# Binder variants against Sigma-70 region 4

The target is Sigma-70, region 4, from Bacteriovoracales.

Target sequence: MNIEDIKQRITGFSNELYPFAHALIPEELQAQQLVIDGISFLFADKDCKTRLFDLLEVTEHEFVNKEFFDLKKVSIKVIYALAKKRFTQLESGLDINQFGVFYRLGLSARAALFLKYKFGFDADEVSEILSLSRIEVMTLTHESRSHMVDFIRPVQEGLQQ

Starting binder sequence: MDDDEERWRELKRELAEIWREYARKIDEKKEEAYEEFKASGDPKKLPKFKKRLLKILEEGAKDFEDLLDEVIDLLLRFFLR

Computed backbone of the complex, before any changes:
Amino acid sequence: MNIEDIKQRITGFSNELYPFAHALIPEELQAQQLVIDGISFLFADKDCKTRLFDLLEVTEHEFVNKEFFDLKKVSIKVIYALAKKRFTQLESGLDINQFGVFYRLGLSARAALFLKYKFGFDADEVSEILSLSRIEVMTLTHESRSHMVDFIRPVQEGLQQ
Amino acid sequence: MDDDEERWRELKRELAEIWREYARKIDEKKEEAYEEFKASGDPKKLPKFKKRLLKILEEGAKDFEDLLDEVIDLLLRFFLR
Repeated sequence: MNIEDIKQRITGFSNELYPFAHALIPEELQAQQLVIDGISFLFADKDCKTRLFDLLEVTEHEFVNKEFFDLKKVSIKVIYALAKKRFTQLESGLDINQFGVFYRLGLSARAALFLKYKFGFDADEVSEILSLSRIEVMTLTHESRSHMVDFIRPVQEGLQQ
Repeated sequence: MDDDEERWRELKRELAEIWREYARKIDEKKEEAYEEFKASGDPKKLPKFKKRLLKILEEGAKDFEDLLDEVIDLLLRFFLR
């Protein structure tokens, strides 16, 4: 890969991260800032930075795809951790219940549902990303599912929010 | 190294400035729409005001894609040095 190829891959999955960030904090500027912070971490963290630069001159597409998938998971973990930290500061200025039934769920439940039904992660992956037990993940997704049928349905083609 | 830490700090300042300018532009458009609606004093204009806010947010979503491109370019240029 060259630098432009790396840019295109990071830009591609950065656009996929915004809907996740918005599911955690439904304020456009805050969600956008979370995405920027999640991507910036990949360049600040020594391990992530090394993995990025080791991809230069790599030609095997399967290995490249695996590495970017792992880096995307790191950004997702960072976004979730920052959202948890910032959410308590934002609650007094944001009536989150006005954004629909999905947002009446707790932040961890919203994250678990999104990771499972929008990103397609399995329970082990969701457990790792959210630092929750597998039982907690399954409980959150099962109980929340009964209240959130409209959110769980697949997103229509060409629309990301 | 210490040089990398200092360069990273400088890069973070540049990223923060880019973000603040972007966010300020969006907030400025929202404030202008709000002041126009408030100055009208006409509650019947609430639907028009809401449509204007939605347009600002839709344009903001496109502007964010451009912001991401600029941010990622900046981060990659940092690693070319």

All structures and binding effects reported here are computed predictions, and none has been measured.

## Asparagine in place of Gly60

The starting binder serves as the template, the best design so far. Its Gly60, in helix 2, only grazes the target's Gln32. With asparagine there, the variant is predicted to outperform the template.

Asn60 hydrogen-bonds to Gln32. Glycine has no side chain to offer, so the gain probably comes from giving the glutamine amide a polar partner. This variant becomes the template.

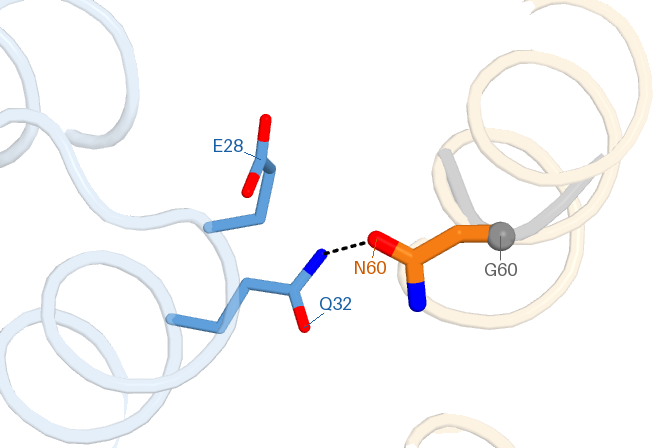
Asparagine in place of Gly60 near target Glu28 and Gln32, with the old residue in gray, the new one in orange and the target's residues in blue. The close-ups each come from a single predicted structure, whose polar contacts are dashed; only those that persist from model to model count as bonds in the text.

## Tyrosine in place of Trp19

Trp19, in binder helix 1, lies against the target's Leu29, Gln32, Gln33 and Ile36. For tyrosine here, the model expects binding to fall sharply.

Tyr19 keeps Gln33 and Ile36 and hydrogen-bonds to the Leu29 backbone, but no longer packs against Leu29 or Gln32. Binder Asn60 picks up target Glu28, while several other helix 2 contacts disappear. The smaller ring probably cannot cover the surface that the indole does. Trp19 stays.

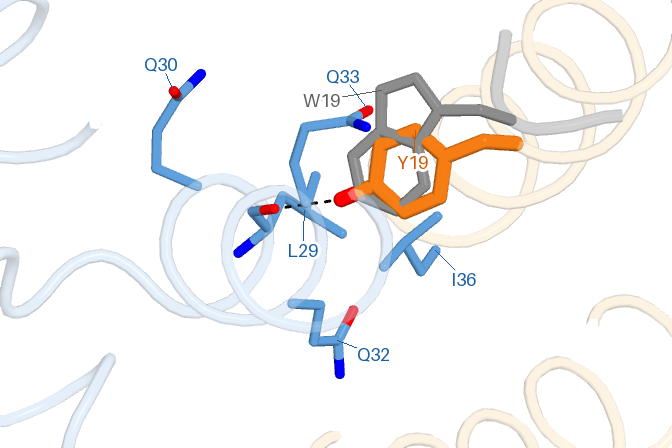
Tyrosine in place of Trp19, with target Leu29, Gln30, Gln32, Gln33 and Ile36.

## Arginine in place of Trp8, phenylalanine in place of Leu15 and Leu76

In binder helix 1, Trp8 rests on the target's Ala44 and Leu15 skims Ser40. In helix 2, Leu76 meets target Ile3, Lys7 and Phe43. The triple variant shows poorer predicted binding.

Phe76 additionally reaches Ile6, Ile10 and Phe53, but Arg8 hardly meets Ala44 and Phe15 has no stable partner. Binder Asp69 also loses its salt bridge to Lys7. These losses may outweigh the wider packing, though no single mutation can be blamed. The template is retained.

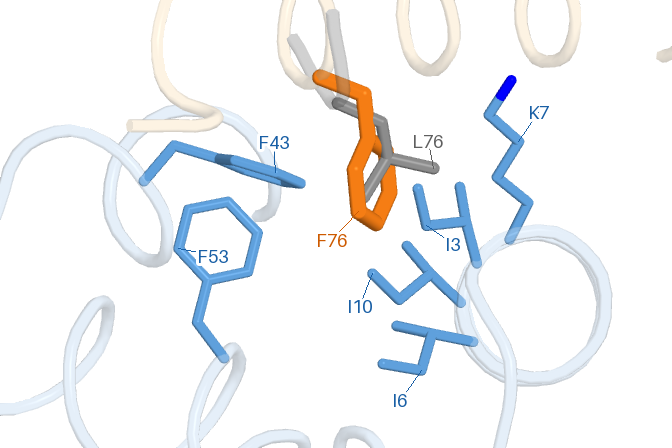
Phenylalanine in place of Leu76, with target Ile3, Ile6, Lys7, Ile10, Phe43 and Phe53.

## Methionine in place of Leu15, histidine of Tyr22, arginine of Ile26 and glutamate of Leu80

In binder helix 1, Leu15 skims target Ser40, Tyr22 packs against and hydrogen-bonds to Gln32, and Ile26 touches Leu29. Leu80, in helix 2, touches target Ile3. If these four mutations are applied, binding is predicted to drop steeply.

Met15 remains marginal, His22 keeps only the hydrogen bond, and Arg26 adds a salt bridge to target Glu27. Glu80 still meets Ile3, but binder Leu76 loses it. A carboxylate beside this nonpolar residue is one plausible cost among the four changes. None is kept.

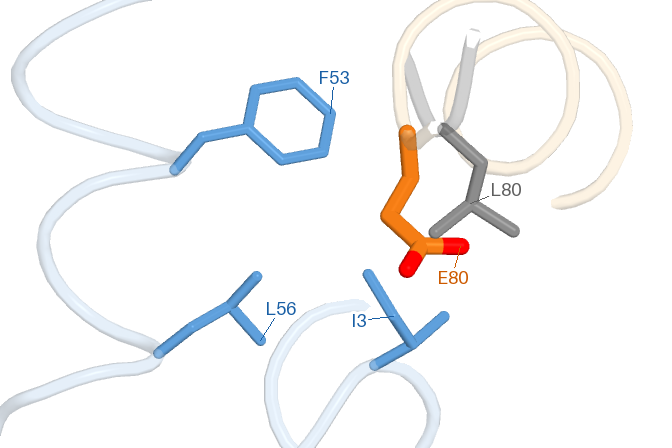
Glutamate in place of Leu80, with target Ile3, Phe53 and Leu56.

## Isoleucine in place of Leu80

This variant alters only the binder's Leu80, next to target Ile3. For isoleucine, predicted binding to the target is essentially steady.

Ile80 makes the same contact, suggesting that the helix end tolerates either branching pattern. The template keeps leucine.

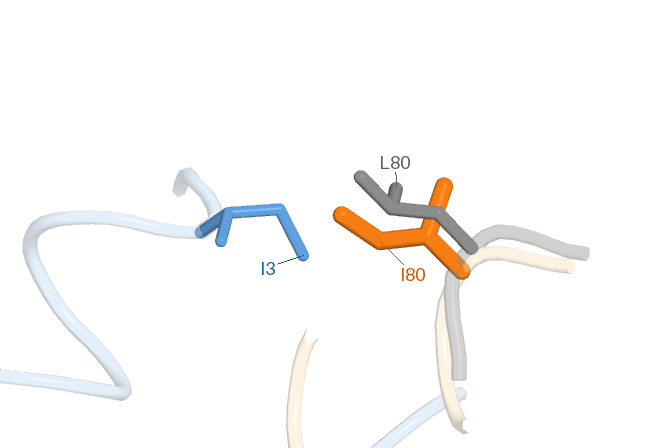
Isoleucine in place of Leu80, with target Ile3.

## Arginine in place of Trp19

Arginine replaces the binder indole that spans target Leu29, Gln32, Gln33 and Ile36. The variant is predicted to underperform the template by a wide margin.

The complex cannot be modelled reliably, so no new contacts can be assigned. Together with the tyrosine result, this suggests that the site needs tryptophan's broad, largely nonpolar face. Trp19 is retained.

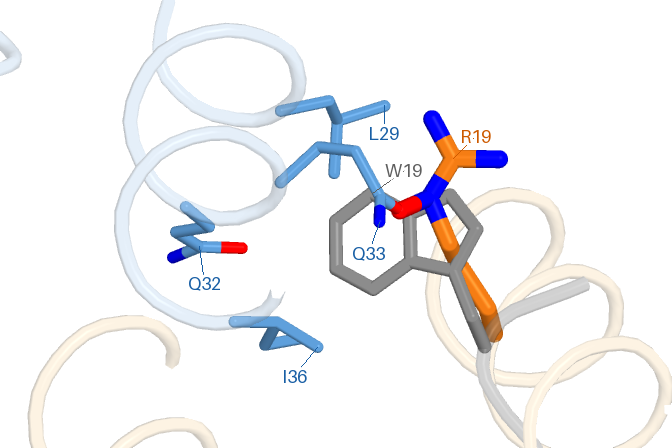
Arginine in place of Trp19, with target Leu29, Gln32, Gln33 and Ile36.

## Lysine in place of Leu75

Leu75, in binder helix 2, sits against the target's Phe43. For lysine here, the model expects binding to fall a long way.

No dependable binding arrangement emerges. A likely explanation is that covering a charged amine with this hydrophobic surface costs too much desolvation energy. Leu75 stays.

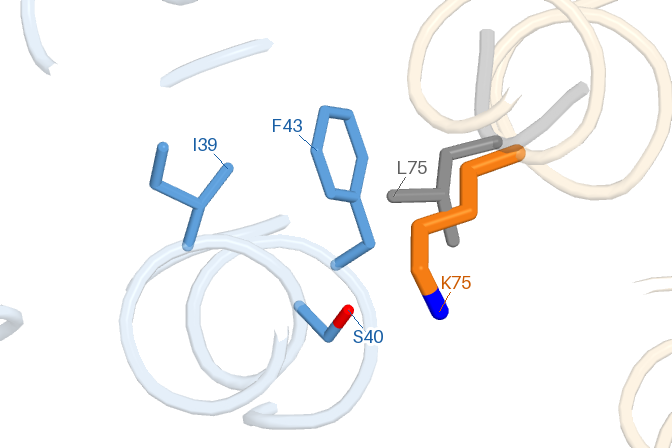
Lysine in place of Leu75, with target Ile39, Ser40 and Phe43.

## Lysine in place of Leu57

Leu57, also in binder helix 2, lies against the target's Glu28. The lysine variant shows better predicted binding.

Lys57 preserves that packing and adds a salt bridge to Glu28. The same exchange that fares poorly beside Phe43 probably helps here because the neighbor is acidic. This variant becomes the template.

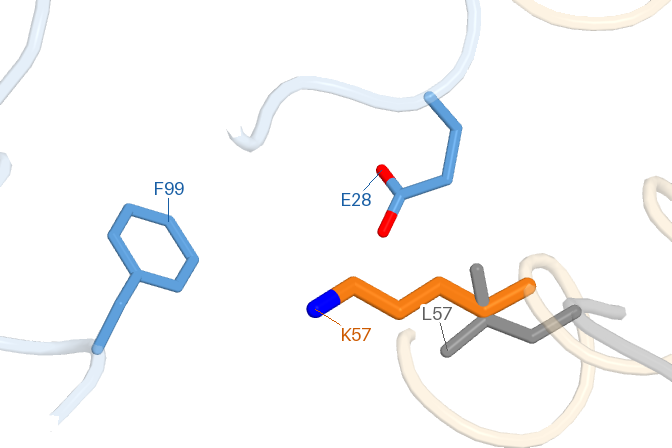
Lysine in place of Leu57, with target Glu28 and Phe99.

## Isoleucine in place of Ala23, histidine of Asn60 and methionine of Leu76

The binder's Ala23, in helix 1, touches target Leu29. Its Asn60 hydrogen-bonds to Gln32, and its Leu76 meets Ile3, Lys7 and Phe43. If all three are replaced, binding is predicted to go down markedly.

Ile23 keeps Leu29 and Met76 adds Ile6, but His60 loses the hydrogen bond. Binder Tyr22 and Ile26 also lose Leu29, and Lys30 loses a salt bridge to target Glu27. The missing Gln32 bond may contribute, although it is not tested alone. The template stands.

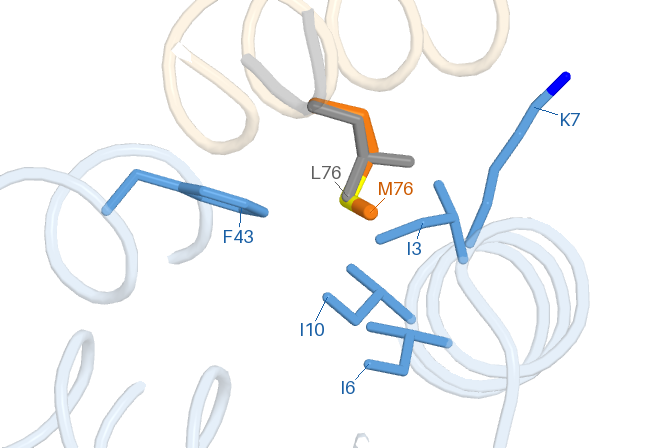
Methionine in place of Leu76, with target Ile3, Ile6, Lys7, Ile10 and Phe43.

## Glutamate in place of Asp4, histidine of Tyr22, leucine of Lys29 and tyrosine of Phe64

Asp4 and Lys29, in binder helix 1, have no lasting target contact. Binder Tyr22 touches target Leu29 and hydrogen-bonds to Gln32, while Phe64, in helix 2, meets Tyr18, Gln32, Val35 and Ile36. For this combination, predicted binding to the target is higher.

Glu4 forms a salt bridge with target Lys49, plausibly through its longer reach. His22 retains the Gln32 hydrogen bond, Tyr64 packs only against Gln32, and the binder's new Leu29 has no stable partner. The salt bridge may explain the gain, but it is not isolated. All four mutations enter the template.

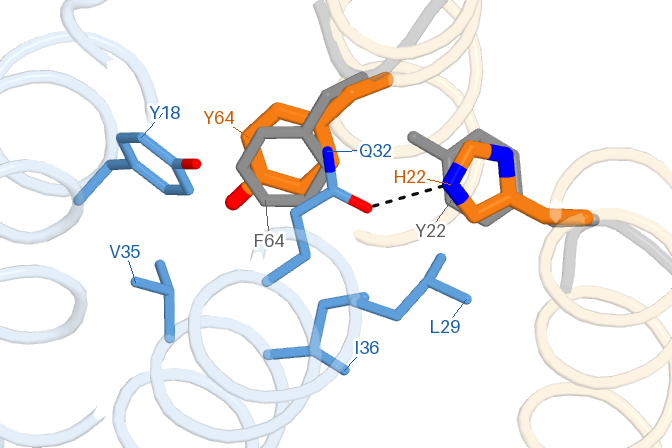
Tyrosine in place of Phe64 and histidine in place of Tyr22, with target Tyr18, Leu29, Gln32, Val35 and Ile36.

## Leucine in place of Asp27, arginine of Lys30 and leucine of Phe79

In binder helix 1, Asp27 brushes target Leu29 and Lys30 pairs with target Glu27. In helix 2, Phe79 meets target Phe43 and Lys49. This set is predicted to outperform the template.

Leu27 and Arg30 both pack against the target's Leu29, and Arg30 bridges Glu27 and Glu28. Leu79 keeps the old contacts and adds Leu52 and Phe53, while binder Trp8 gains Ser40 and Phe43. Better charge pairing and nonpolar fit could both contribute. All three mutations carry forward.

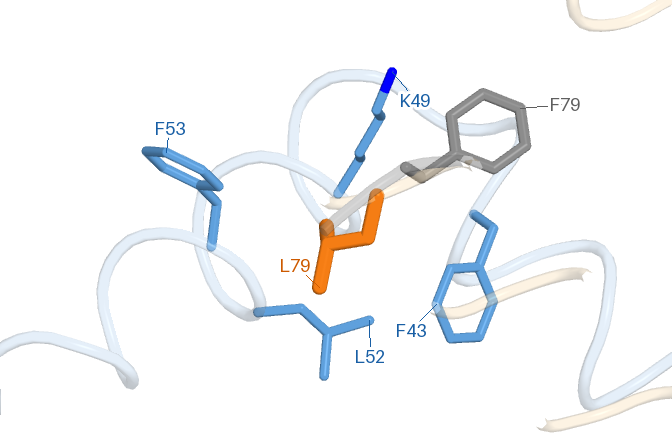
Leucine in place of Phe79, with target Phe43, Lys49, Leu52 and Phe53.

## Phenylalanine in place of Tyr64

In the current template, binder Tyr64 touches target Gln32 and Ile36. For the return to phenylalanine, the model expects binding to hold.

Phe64 keeps both contacts and adds Val35. The hydroxyl thus appears dispensable, and the earlier four-mutation gain probably arises elsewhere. Tyr64 remains.

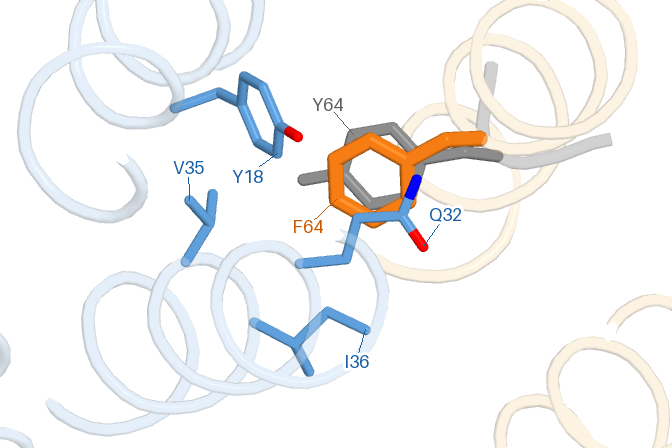
Phenylalanine in place of Tyr64, with target Tyr18, Gln32, Val35 and Ile36.

## Valine in place of Leu80

Valine shortens the binder side chain at position 80, which contacts target Ile3. The variant shows roughly unchanged predicted binding.

Val80 still reaches Ile3. As with isoleucine, exact aliphatic shape seems to matter little here. The template keeps Leu80.

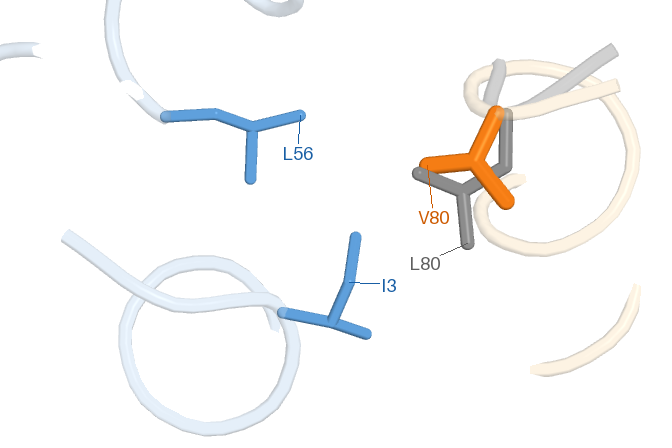
Valine in place of Leu80, with target Ile3 and Leu56.

## Lysine in place of Glu4, aspartate of Leu68, tyrosine of Leu75 and phenylalanine of Leu76

Binder Glu4 pairs with target Lys49. Along binder helix 2, Leu68 touches Ser14, Leu75 touches Ser40 and Phe43, and Leu76 touches Ile3, Lys7 and Phe43. If these mutations are applied, binding is predicted to go down drastically.

The binder's placement becomes too uncertain to read contacts from. Repulsion between Lys4 and Lys49, burial of Asp68 and crowding by two adjacent rings are all possible causes. The set is discarded.

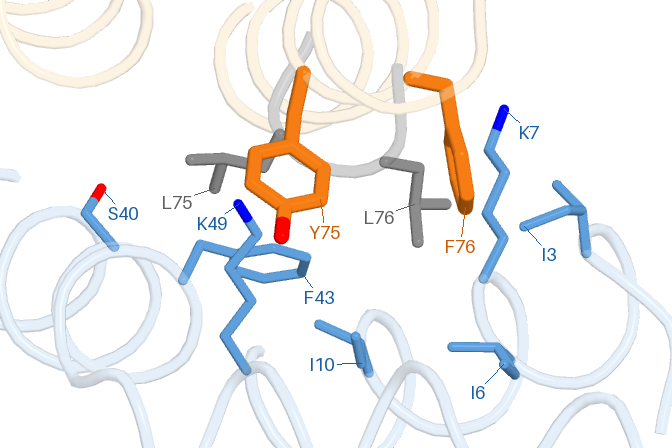
Phenylalanine in place of Leu76 and tyrosine in place of Leu75, laid onto the template's pose, with target Ile3, Ile6, Lys7, Ile10, Ser40, Phe43 and Lys49.

## Tyrosine in place of Ala23

The binder's Ala23 now makes only marginal contact with target Leu29. For tyrosine here, predicted binding to the target is about level.

Tyr23 does pack against Leu29. The contact may add little because several binder residues already cover that leucine. Ala23 stays.

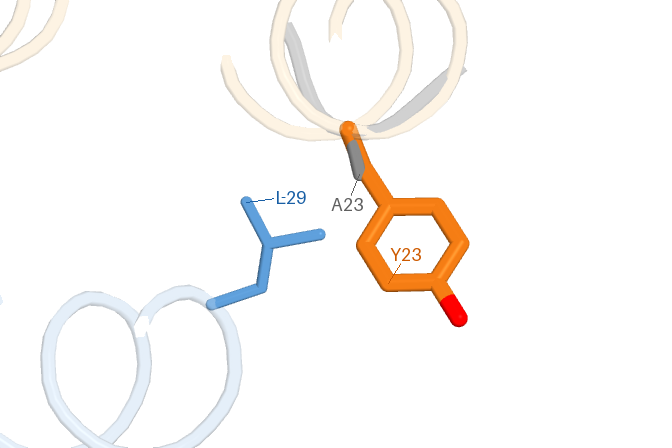
Tyrosine in place of Ala23, with target Leu29.

## Threonine in place of Trp8, alanine of Arg30 and Lys57, and serine of Leu76

Binder Trp8 covers target Ser40, Phe43 and Ala44. Binder Arg30 bridges Glu27 and Glu28 and touches Leu29, Lys57 pairs with Glu28, and Leu76 meets Ile3, Lys7 and Phe43. The variant is predicted to underperform the template.

Thr8 only skims Ala44, neither alanine holds a target contact, and Ser76 loses Phe43. The binder's Asp69 also loses its salt bridge to Lys7. Smaller side chains probably give up both charge pairing and packing, in unknown proportions. The template is retained.

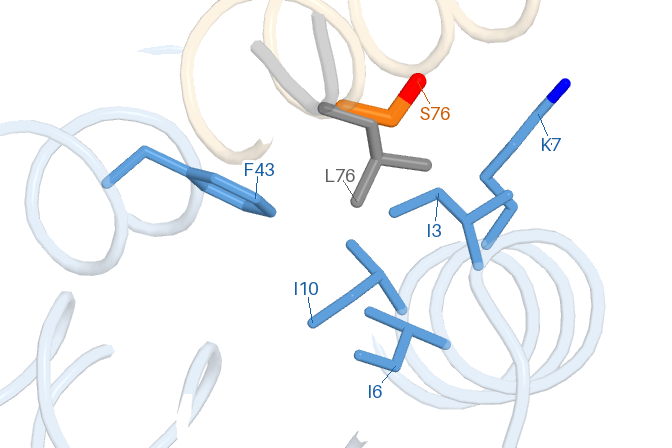
Serine in place of Leu76, with target Ile3, Ile6, Lys7, Ile10 and Phe43.

## Final design and target preferences

The best design carries Glu4, His22, Leu27, Leu29, Arg30, Lys57, Asn60, Tyr64 and Leu79 as its mutations. It is predicted to bind far better than the starting binder, with a confidently modelled interface.

Final binder sequence: MDDEEERWRELKRELAEIWREHARKILELREEAYEEFKASGDPKKLPKFKKRLLKIKEENAKDYEDLLDEVIDLLLRFLLR

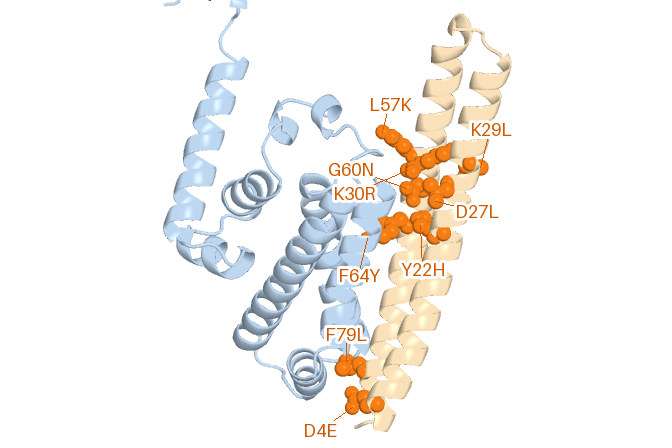
The final complex, with the target in pale blue, the binder in pale orange and the side chains that differ from the start as orange spheres.

The predictions favor two largely nonpolar anchors on the binder. One is Trp19, spanning target Leu29, Gln32, Gln33 and Ile36. The other is Leu75 against target Phe43, joined by Trp8, Leu76 and Leu79, which are varied only in combination.

Around these anchors, the predictions favor complementary polar groups. Single mutations support binder Asn60 for target Gln32 and binder Lys57 for target Glu28. With less direct support, binder Arg30 suits target Glu27 and Glu28, while the binder's acidic Glu4 faces Lys49 and its Asp69 and Asp73 face Lys7.

Binder position 64 accepts phenylalanine or tyrosine, position 80 leucine, isoleucine or valine, and position 23 alanine or tyrosine. The predictions argue against replacing Trp19 with tyrosine or arginine, against lysine at position 75, and more tentatively against removing the salt bridges or placing acidic residues at positions 68 and 80.